The target is a ChlI/MoxR AAA lid domain-containing protein from Acidobacteriota.

Target sequence, possibly a single domain: MTQIRVDDSLLDYIMAIVEATRHSEFLPIGVSPRGSIALRRAAQALAYYEGRDYCIPDDIKRLVLPVLAHRVIVSSKYSSPHKRSDEAEAILAEILRNIEVPL

Starting nanobody, numbered sequentially rather than by an antibody scheme: QVQLVESGGGLVQAGGSLRLSCAASGFDFDYYIMHWYRQAPGKEREWVAAIFVGSGFTHYADSVKGRFTISRDNAKNTVYLQMNSLKPEDTAVYYCNVFDLDSDDPDDHYWGQGTQVTVSS

Structure prediction before any mutation:
């Protein structure tokens, strides 16, 4: 299978997102190192589906929620039990918004 | 041992419909992508559709958008491909493939044996 390129700037972007989840006061359990691998692999798959042999920042951005939302735990202090999945996505979207997208 | 069993293929007239199934067993992956691929005689295998089993996120090849729908039944550990408005160009062996998102293993793709779909004009 053809290797899909992921530039160092995109790997840094993935790691910045993952590190932000681990320092969020809203997420007592953030994304593990295995989750960063999953995001990279999912981004490579998306590039492949779209006929590219390289990833772009949009591949990462589109996959943060689908890949990471169920890999974090939201604090019960800041959420209700019935809305925790929506709150994980909102927290991740805010994290993503605050991280500089590489060129 | 990972096992993927495709079923539901057959002969159908153009404009018709078929639903393929892929029953998966023998693994305990928490998060994975299920794919459908197809291979027509004399052609390279081509990707058709994907579903992220954890989130339900889906993606389709341009040639099948609007005609094919990938879906899942997590209780049965089964993925489906609903194929509508079939064309003779859709004739191929259809393969199910699983890709473990959490694996470091470069051989993390697993394939079924395929099911034949034939669309007559």
């Amino acid at each position: 299978m053809t290797q899909i390129r992921v530039d160092d700037s995109l790997l840094d972007y993935i790691m910045a997102i993952v590190e932000a989840t681990r320092h969020s006061e809203f997420l007592p359990i953030g994304v593990s190192p295995r989750g960063s691998i999953a995001l990279r692999r999912a981004a490579q798959a998306l590039a492949y589906y779209e006929g590219r042999d390289y990833c772009i920042p949009d591949d990462i951005k589109r996959l943060v929620l689908p890949v990471l939302a169920h890999r974090v735990i939201v604090s019960s202090k800041y959420s209700s039990p019935h809305k925790r999945s929506d709150e994980a996505e909102a927290i991740l979207a805010e994290i993503l918004r605050n991280i500089e997208v590489p060129l | 041992q990972v096992q993927l069993v495709e079923s539901g293929g057959g002969l159908v007239q153009a404009g018709g419909s078929l639903r393929l199934s892929c029953a998966a067993s023998g693994f305990d992956f928490d998060y994975y992508i299920m794919h459908w691929y197809r291979q027509a005689p004399g052609k390279e295998r081509e990707w058709v559709a994907a579903i992220f089993v954890g989130s339900g996120f889906t993606h389709y090849a341009d040639s099948v958008k609007g005609r094919f729908t990938i879906s899942r039944d997590n209780a049965k550990n089964t993925v489906y491909l609903q194929m509508n408005s079939l064309k003779p160009e859709d004739t191929a062996v259809y393969y199910c493939n699983v890709f473990d998102l959490d694996s470091d293993d470069p051989d993390d793709h697993y394939w079924g044996q395929g099911t034949q779909v034939t669309v007559s004009s």

The structures here are computed, so every binding effect is a prediction rather than a measurement.

## Step 1: positions 31 and 55

Looking at p.Tyr31Arg with p.Ser55Arg, the predicted verdict is strongly unfavorable, and the starting design remains the baseline. There, Tyr31 in CDR1 lies against the target's His70 and Arg71, hydrogen-bonding to the His70 backbone, while Ser55 in CDR2 rests on target Pro66. The variant cannot be placed reliably. Repulsion near Arg71 or crowding at Pro66 could be responsible.

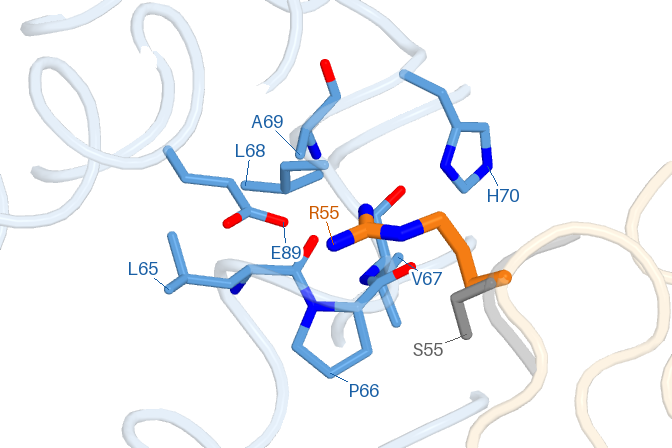
The p.Ser55Arg mutation overlaid on the baseline pose near target Pro66, Val67 and His70, with the old side chain gray, the new one orange and target residues blue. Dashes in these pictures mark polar contacts in a single prediction; only those that persist from model to model count as bonds in the text.

## Step 2: position 52

Applied to the baseline, p.Phe52Tyr is predicted to disfavor binding strongly. Phe52 in CDR2 sits against the target's Ala42, Leu63 and Val67, and adding just a hydroxyl leaves no convincing pose. This nonpolar patch presumably offers the hydroxyl neither room nor a partner.

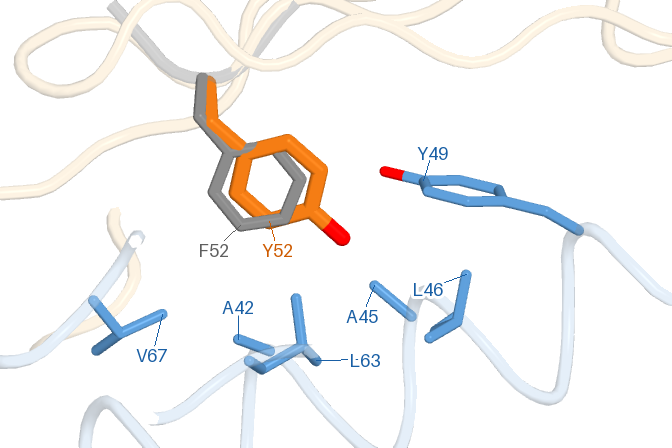
The p.Phe52Tyr mutation overlaid on the baseline pose, with target Ala42, Leu63 and Val67.

## Step 3: positions 100 and 101

For p.Asp100Gln with p.Leu101Asp, the computed effect on binding is very unfavorable, with no dependable pose. In the baseline's CDR3, Asp100 makes a backbone hydrogen bond to target Arg41, and Leu101 nestles against target Ala38, Arg41 and Ala42. Burying a carboxylate beside two alanines is the likelier problem, though the mutations are not tested separately.

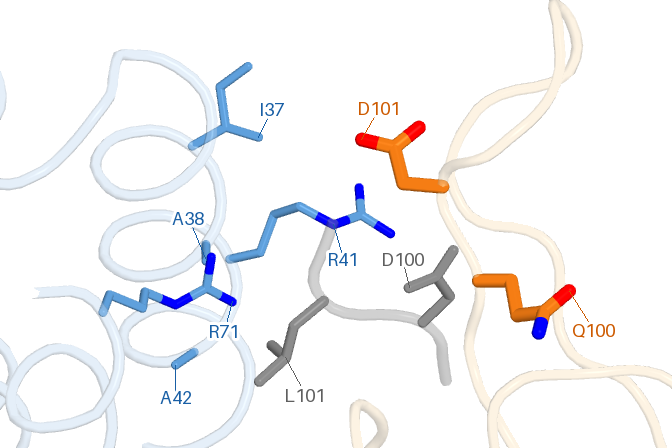
The p.Leu101Asp and p.Asp100Gln mutations overlaid on the baseline pose, with target Ala38, Arg41 and Ala42.

## Step 4: positions 31 and 102

The p.Tyr31Arg, p.Asp102Phe variant is expected to bind far worse, and its placement is uncertain. Baseline Asp102 in CDR3 touches target Arg34, makes a backbone hydrogen bond to it, and forms a salt bridge with target Arg71. Removing that acid while adding a positive charge at binder position 31 plausibly makes a poor match for this basic surface.

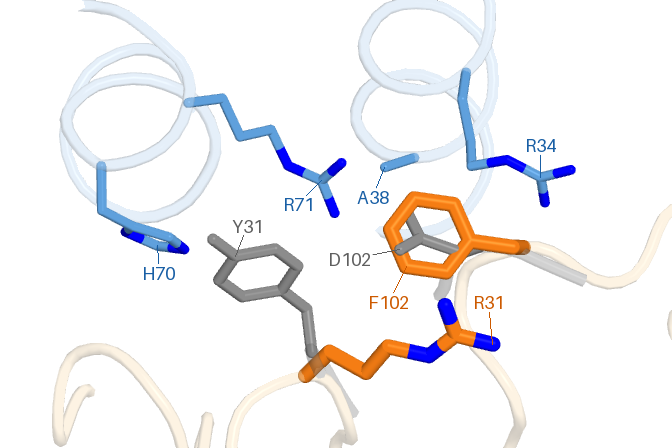
The p.Asp102Phe and p.Tyr31Arg mutations overlaid on the baseline pose, with target Arg34, His70 and Arg71.

## Step 5: positions 31 and 101

Together, p.Tyr31Ser and p.Leu101Trp are predicted to impair binding severely, and no credible complex emerges. Serine gives up the ring that covers target His70 and Arg71, while tryptophan may be too bulky for the leucine's seat by target Ala38 and Ala42. Either could account for the loss.

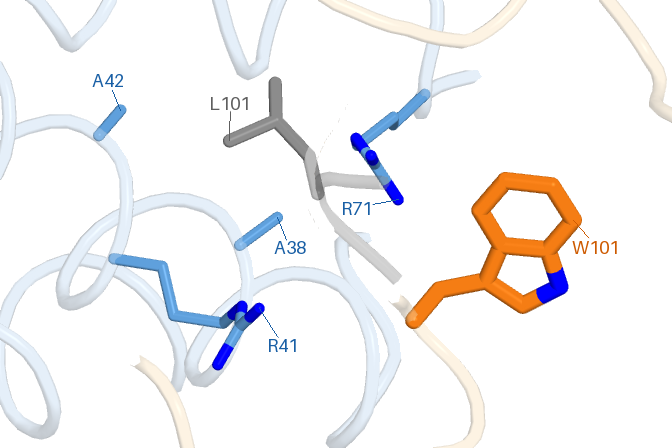
The p.Leu101Trp mutation overlaid on the baseline pose, with target Ala38, Arg41 and Ala42.

## Step 6: positions 52 and 99

Swap in p.Phe52Asn and p.Phe99Leu, and the nanobody ends up a much weaker predicted binder, without a settled pose. Asparagine offers a small polar group to the target's Ala42, Leu63 and Val67, which looks the costlier change. Leucine also replaces a CDR3 ring lying against target Arg41, so the blame may be shared.

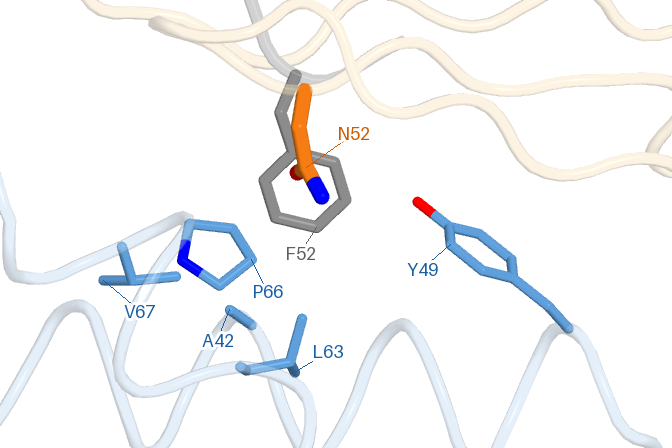
The p.Phe52Asn mutation overlaid on the baseline pose, with target Ala42, Leu63 and Val67.

## Step 7: positions 31 and 57

Looking at p.Tyr31Thr with p.Phe57Gln, the modeled verdict is heavily unfavorable. Baseline Phe57 in CDR2 covers target Leu63 and Pro66, a hydrophobic surface that a flexible amide should suit poorly. The ring beside target His70 goes too, and the model finds no clear docking arrangement.

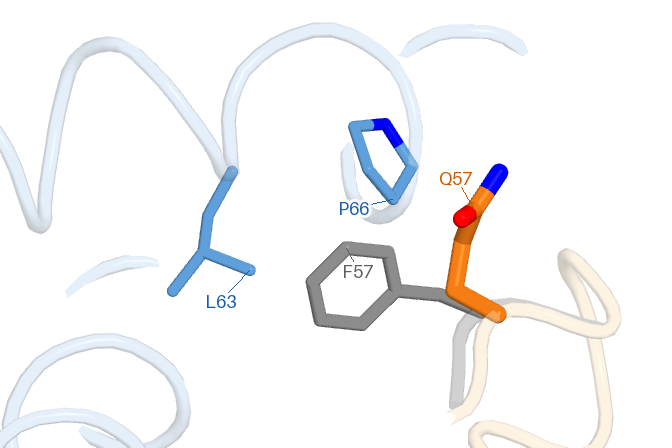
The p.Phe57Gln mutation overlaid on the baseline pose, with target Leu63 and Pro66.

## Step 8: positions 33 and 103

Applied to the baseline, p.Ile33Pro with p.Ser103His sharply disfavors predicted binding and leaves the pose unresolved. Ile33 in CDR1 only grazes target Ala45 and Tyr49, and Ser103 in CDR3 holds target Arg41 through a backbone hydrogen bond. Those contacts hardly explain so large a loss; proline may distort the backbone, or histidine may crowd its loop.

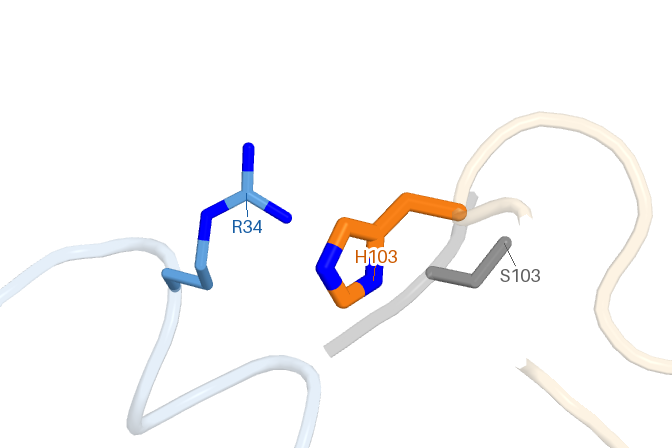
The p.Ser103His mutation overlaid on the baseline pose, with target Arg34.

## Step 9: positions 57 and 105

For p.Phe57Asp with p.Asp105His, the predicted effect is strongly unfavorable, with no trustworthy pose. Asp105 in CDR3 merely brushes target Arg41, so suspicion falls mainly on binder position 57, where a charge replaces the ring over target Leu63 and Pro66.

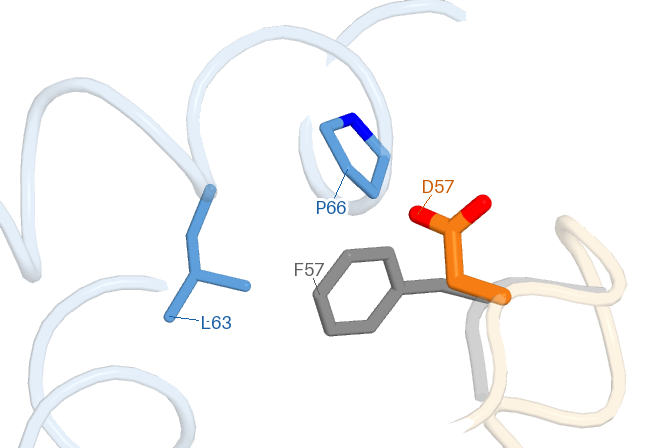
The p.Phe57Asp mutation overlaid on the baseline pose, with target Leu63 and Pro66.

## Step 10: position 57

The p.Phe57Ala variant is expected to bind the target far worse. Removing the ring from target Leu63 and Pro66 is enough to lose a well-defined pose, without any added polarity. The position therefore seems to need real hydrophobic bulk.

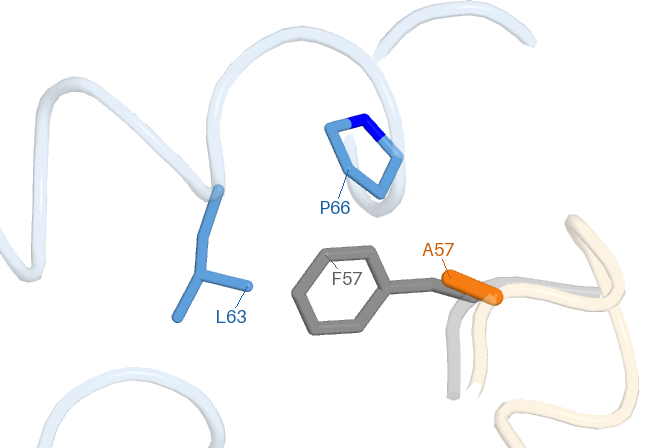
The p.Phe57Ala mutation overlaid on the baseline pose, with target Leu63 and Pro66.

## Step 11: positions 57 and 99

Together, p.Phe57Trp and p.Phe99Met are predicted to improve binding, and both enter the baseline. The binder's Trp57 keeps target Leu63 and Pro66 and extends to Leu46, while its Met99 takes over the contact with target Arg41. Broader hydrophobic coverage by the indole is a reasonable explanation, but the gain belongs to the pair.

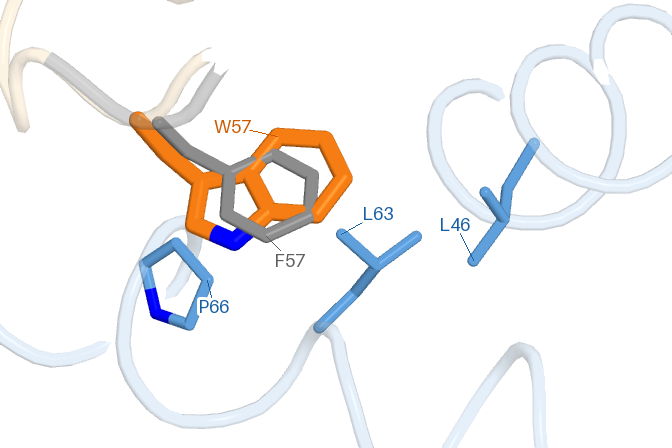
The p.Phe57Trp mutation, with target Leu46, Leu63 and Pro66.

## Step 12: positions 31, 33, 57 and 107

Swap in p.Tyr31Val, p.Ile33Leu, p.Trp57Asn and p.Asp107Leu, and predicted binding ends up far weaker, with no reliable placement. The binder's Ile33 and Asp107 are marginal contacts, the latter near target Met1. Losing the indole over target Leu46, Leu63 and Pro66 fits the earlier results at position 57, although valine also removes the tyrosine's hydrogen bond to target His70.

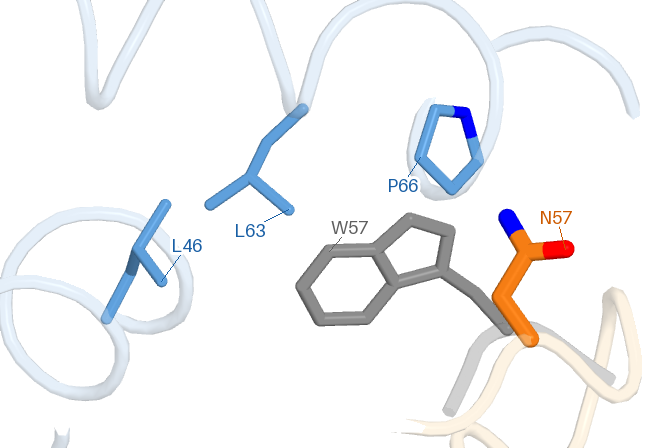
The p.Trp57Asn mutation overlaid on the baseline pose, with target Leu46, Leu63 and Pro66.

## Step 13: positions 35 and 102

Looking at p.His35Ile with p.Asp102Gln, the predicted verdict is unfavorable, so neither is kept. Ile35 in CDR1 still meets target Tyr49 but loses the histidine's hydrogen bond, while the binder's His59 gains one to that tyrosine. Neutral Gln102 gives up the salt bridge to target Arg71 and only skims it and Arg34.

The binder's Phe52, His59 and Met99 also lose contact with target Val67, Leu46 and Arg41, respectively. This suggests that the two polar anchors help seat the wider interface.

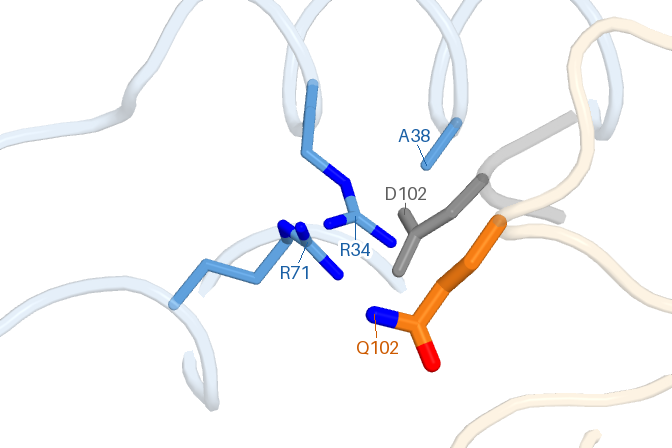
The p.Asp102Gln mutation, with target Arg34, Ala38 and Arg71.

## Step 14: position 31

Applied to the baseline, p.Tyr31Asp strongly favors predicted binding and is carried forward. Like the tyrosine, Asp31 contacts target His70 and Arg71 and hydrogen-bonds to the histidine, but it adds a salt bridge with Arg71. Elsewhere, the binder's Met99 picks up target Met1.

Charge complementarity is the natural reading. The ring is evidently dispensable when an acid replaces it, whereas the arginine, serine, threonine and valine tried here lack that charge and always came with other mutations.

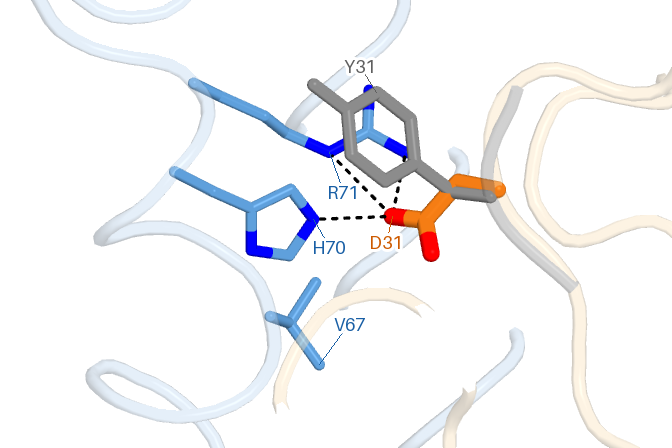
The p.Tyr31Asp mutation, with target Val67, His70 and Arg71.

## Step 15: positions 54, 102, 104 and 109

For p.Gly54Ile, p.Asp102Glu, p.Asp104Glu and p.His109Glu, the computed effect on binding is favorable, and all four join the baseline. Ile54 in CDR2 turns a glancing approach to target His70 into real contact. In CDR3, Glu102 forms salt bridges with both target Arg34 and Arg71, though the aspartate's backbone hydrogen bond to Arg34 is gone. Glu104 settles against target Ile37, while Glu109 largely lets go of target Met1.

Longer side chains seem to close gaps around the site, but no single mutation can take the credit.

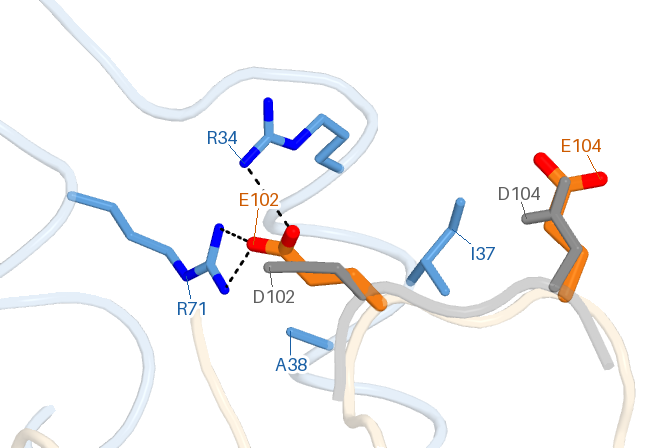
The p.Asp102Glu and p.Asp104Glu mutations, with target Arg34, Ile37 and Arg71.

## Step 16: positions 57, 99, 102 and 103

The variant with p.Trp57Tyr, p.Met99Leu, p.Glu102Asp and p.Ser103Thr is predicted to bind worse and is set aside. The binder's Tyr57 still covers target Leu63 and Pro66, and its Thr103 keeps the backbone hydrogen bond to target Arg41. Asp102 retains both salt bridges, so those do not require glutamate, but it lies less snugly against target Arg71. Leu99 makes only faint contact with target Arg41 and Ala45. Looser packing may explain the decline.

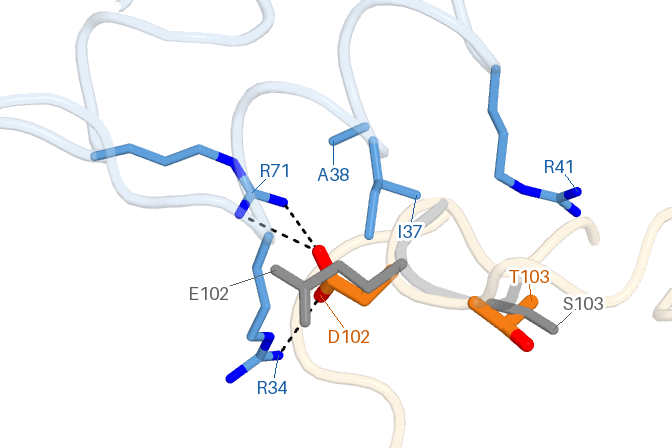
The p.Glu102Asp and p.Ser103Thr mutations, with target Arg34, Arg41 and Arg71.

## Step 17: positions 52, 54, 57 and 102

Together, p.Phe52Asn, p.Ile54Gly, p.Trp57Phe and p.Glu102Asp are expected to impair binding severely, leaving no convincing pose. The last three restore starting residues, shortening the binder's reach toward target His70, Leu63, Pro66 and Arg71. Since the starting design docks with those residues, the chief suspect is asparagine facing target Ala42, Leu63 and Val67, as in step 6.

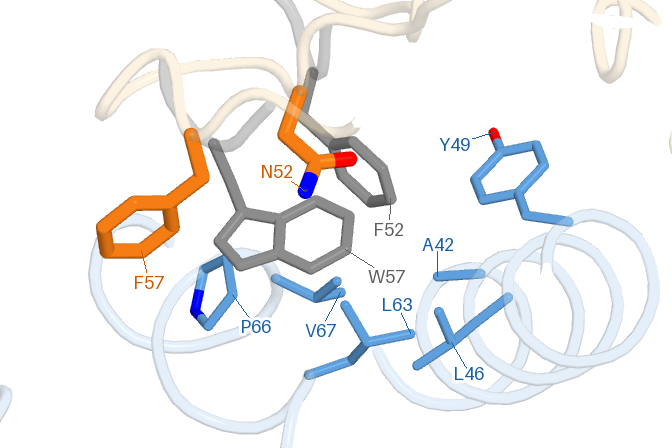
The p.Phe52Asn and p.Trp57Phe mutations overlaid on the baseline pose, with target Ala42, Leu63, Pro66 and Val67.

## Step 18: position 109

Swap in p.Glu109Gln and the nanobody is predicted to bind about as well as the baseline, which stays unchanged. Both side chains only brush target Met1, so the charge at this edge of CDR3 appears to matter little.

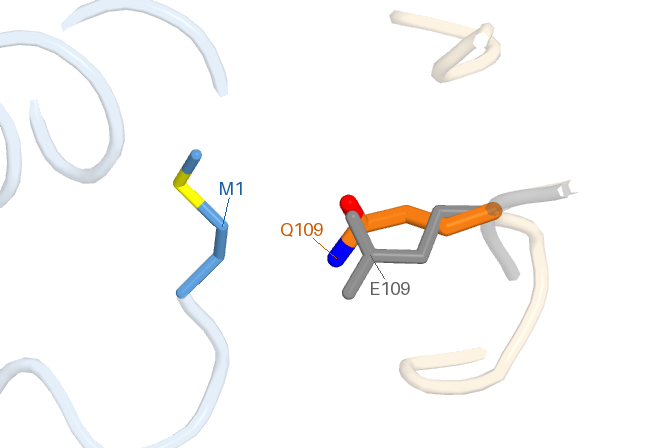
The p.Glu109Gln mutation, with target Met1.

## What the target wants

The best design comes from step 15 and carries p.Tyr31Asp, p.Gly54Ile, p.Phe57Trp, p.Phe99Met, p.Asp102Glu, p.Asp104Glu and p.His109Glu. Its interface is modeled with confidence, and its predicted binding is far better than the starting design's.

Final sequence: QVQLVESGGGLVQAGGSLRLSCAASGFDFDDYIMHWYRQAPGKEREWVAAIFVISGWTHYADSVKGRFTISRDNAKNTVYLQMNSLKPEDTAVYYCNVMDLESEDPDDEYWGQGTQVTVSS

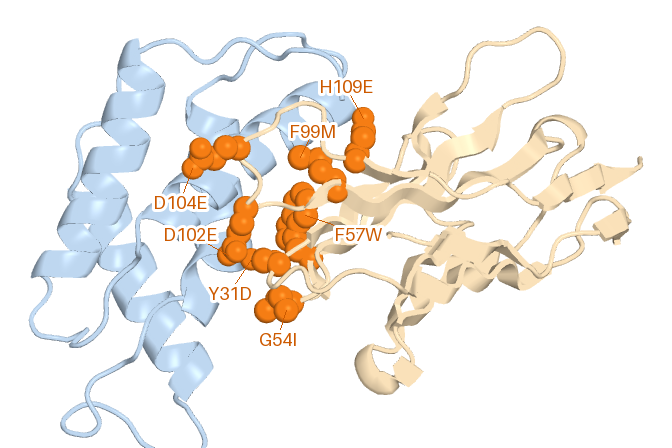
The whole final complex, with the target pale blue, the binder pale orange and the side chains that differ from the start as orange spheres.

The predictions favor acids facing the target's helical basic patch: binder Asp31 at His70 and Arg71, and binder Glu102 between Arg34 and Arg71. On the neighboring hydrophobic surface they favor aromatics, with binder Phe52 against Ala42, Leu63 and Val67, and a large ring such as Trp57 over Leu63 and Pro66.

Less directly, they support a medium-sized aliphatic residue at binder position 101, and Met99 alongside target Arg41, which is also held by backbone hydrogen bonds from binder positions 100, 103 and 105. Binder His35 hydrogen-bonds to target Tyr49, with Tyr37, Trp47, Ala50 and His59 gathered around target Tyr48 and Tyr49. The binder's Ile54, Ser55 and Glu104 add contacts with target His70, Pro66 and Ile37, respectively.

The clearest things to avoid are a hydroxyl on the binder's Phe52 and a small side chain at position 57. On the evidence of combined mutations, the predictions also disfavor nonaromatic polar residues at 52 or 57, arginine at 31, charge or excess bulk at 101, and loss of the acid at 102.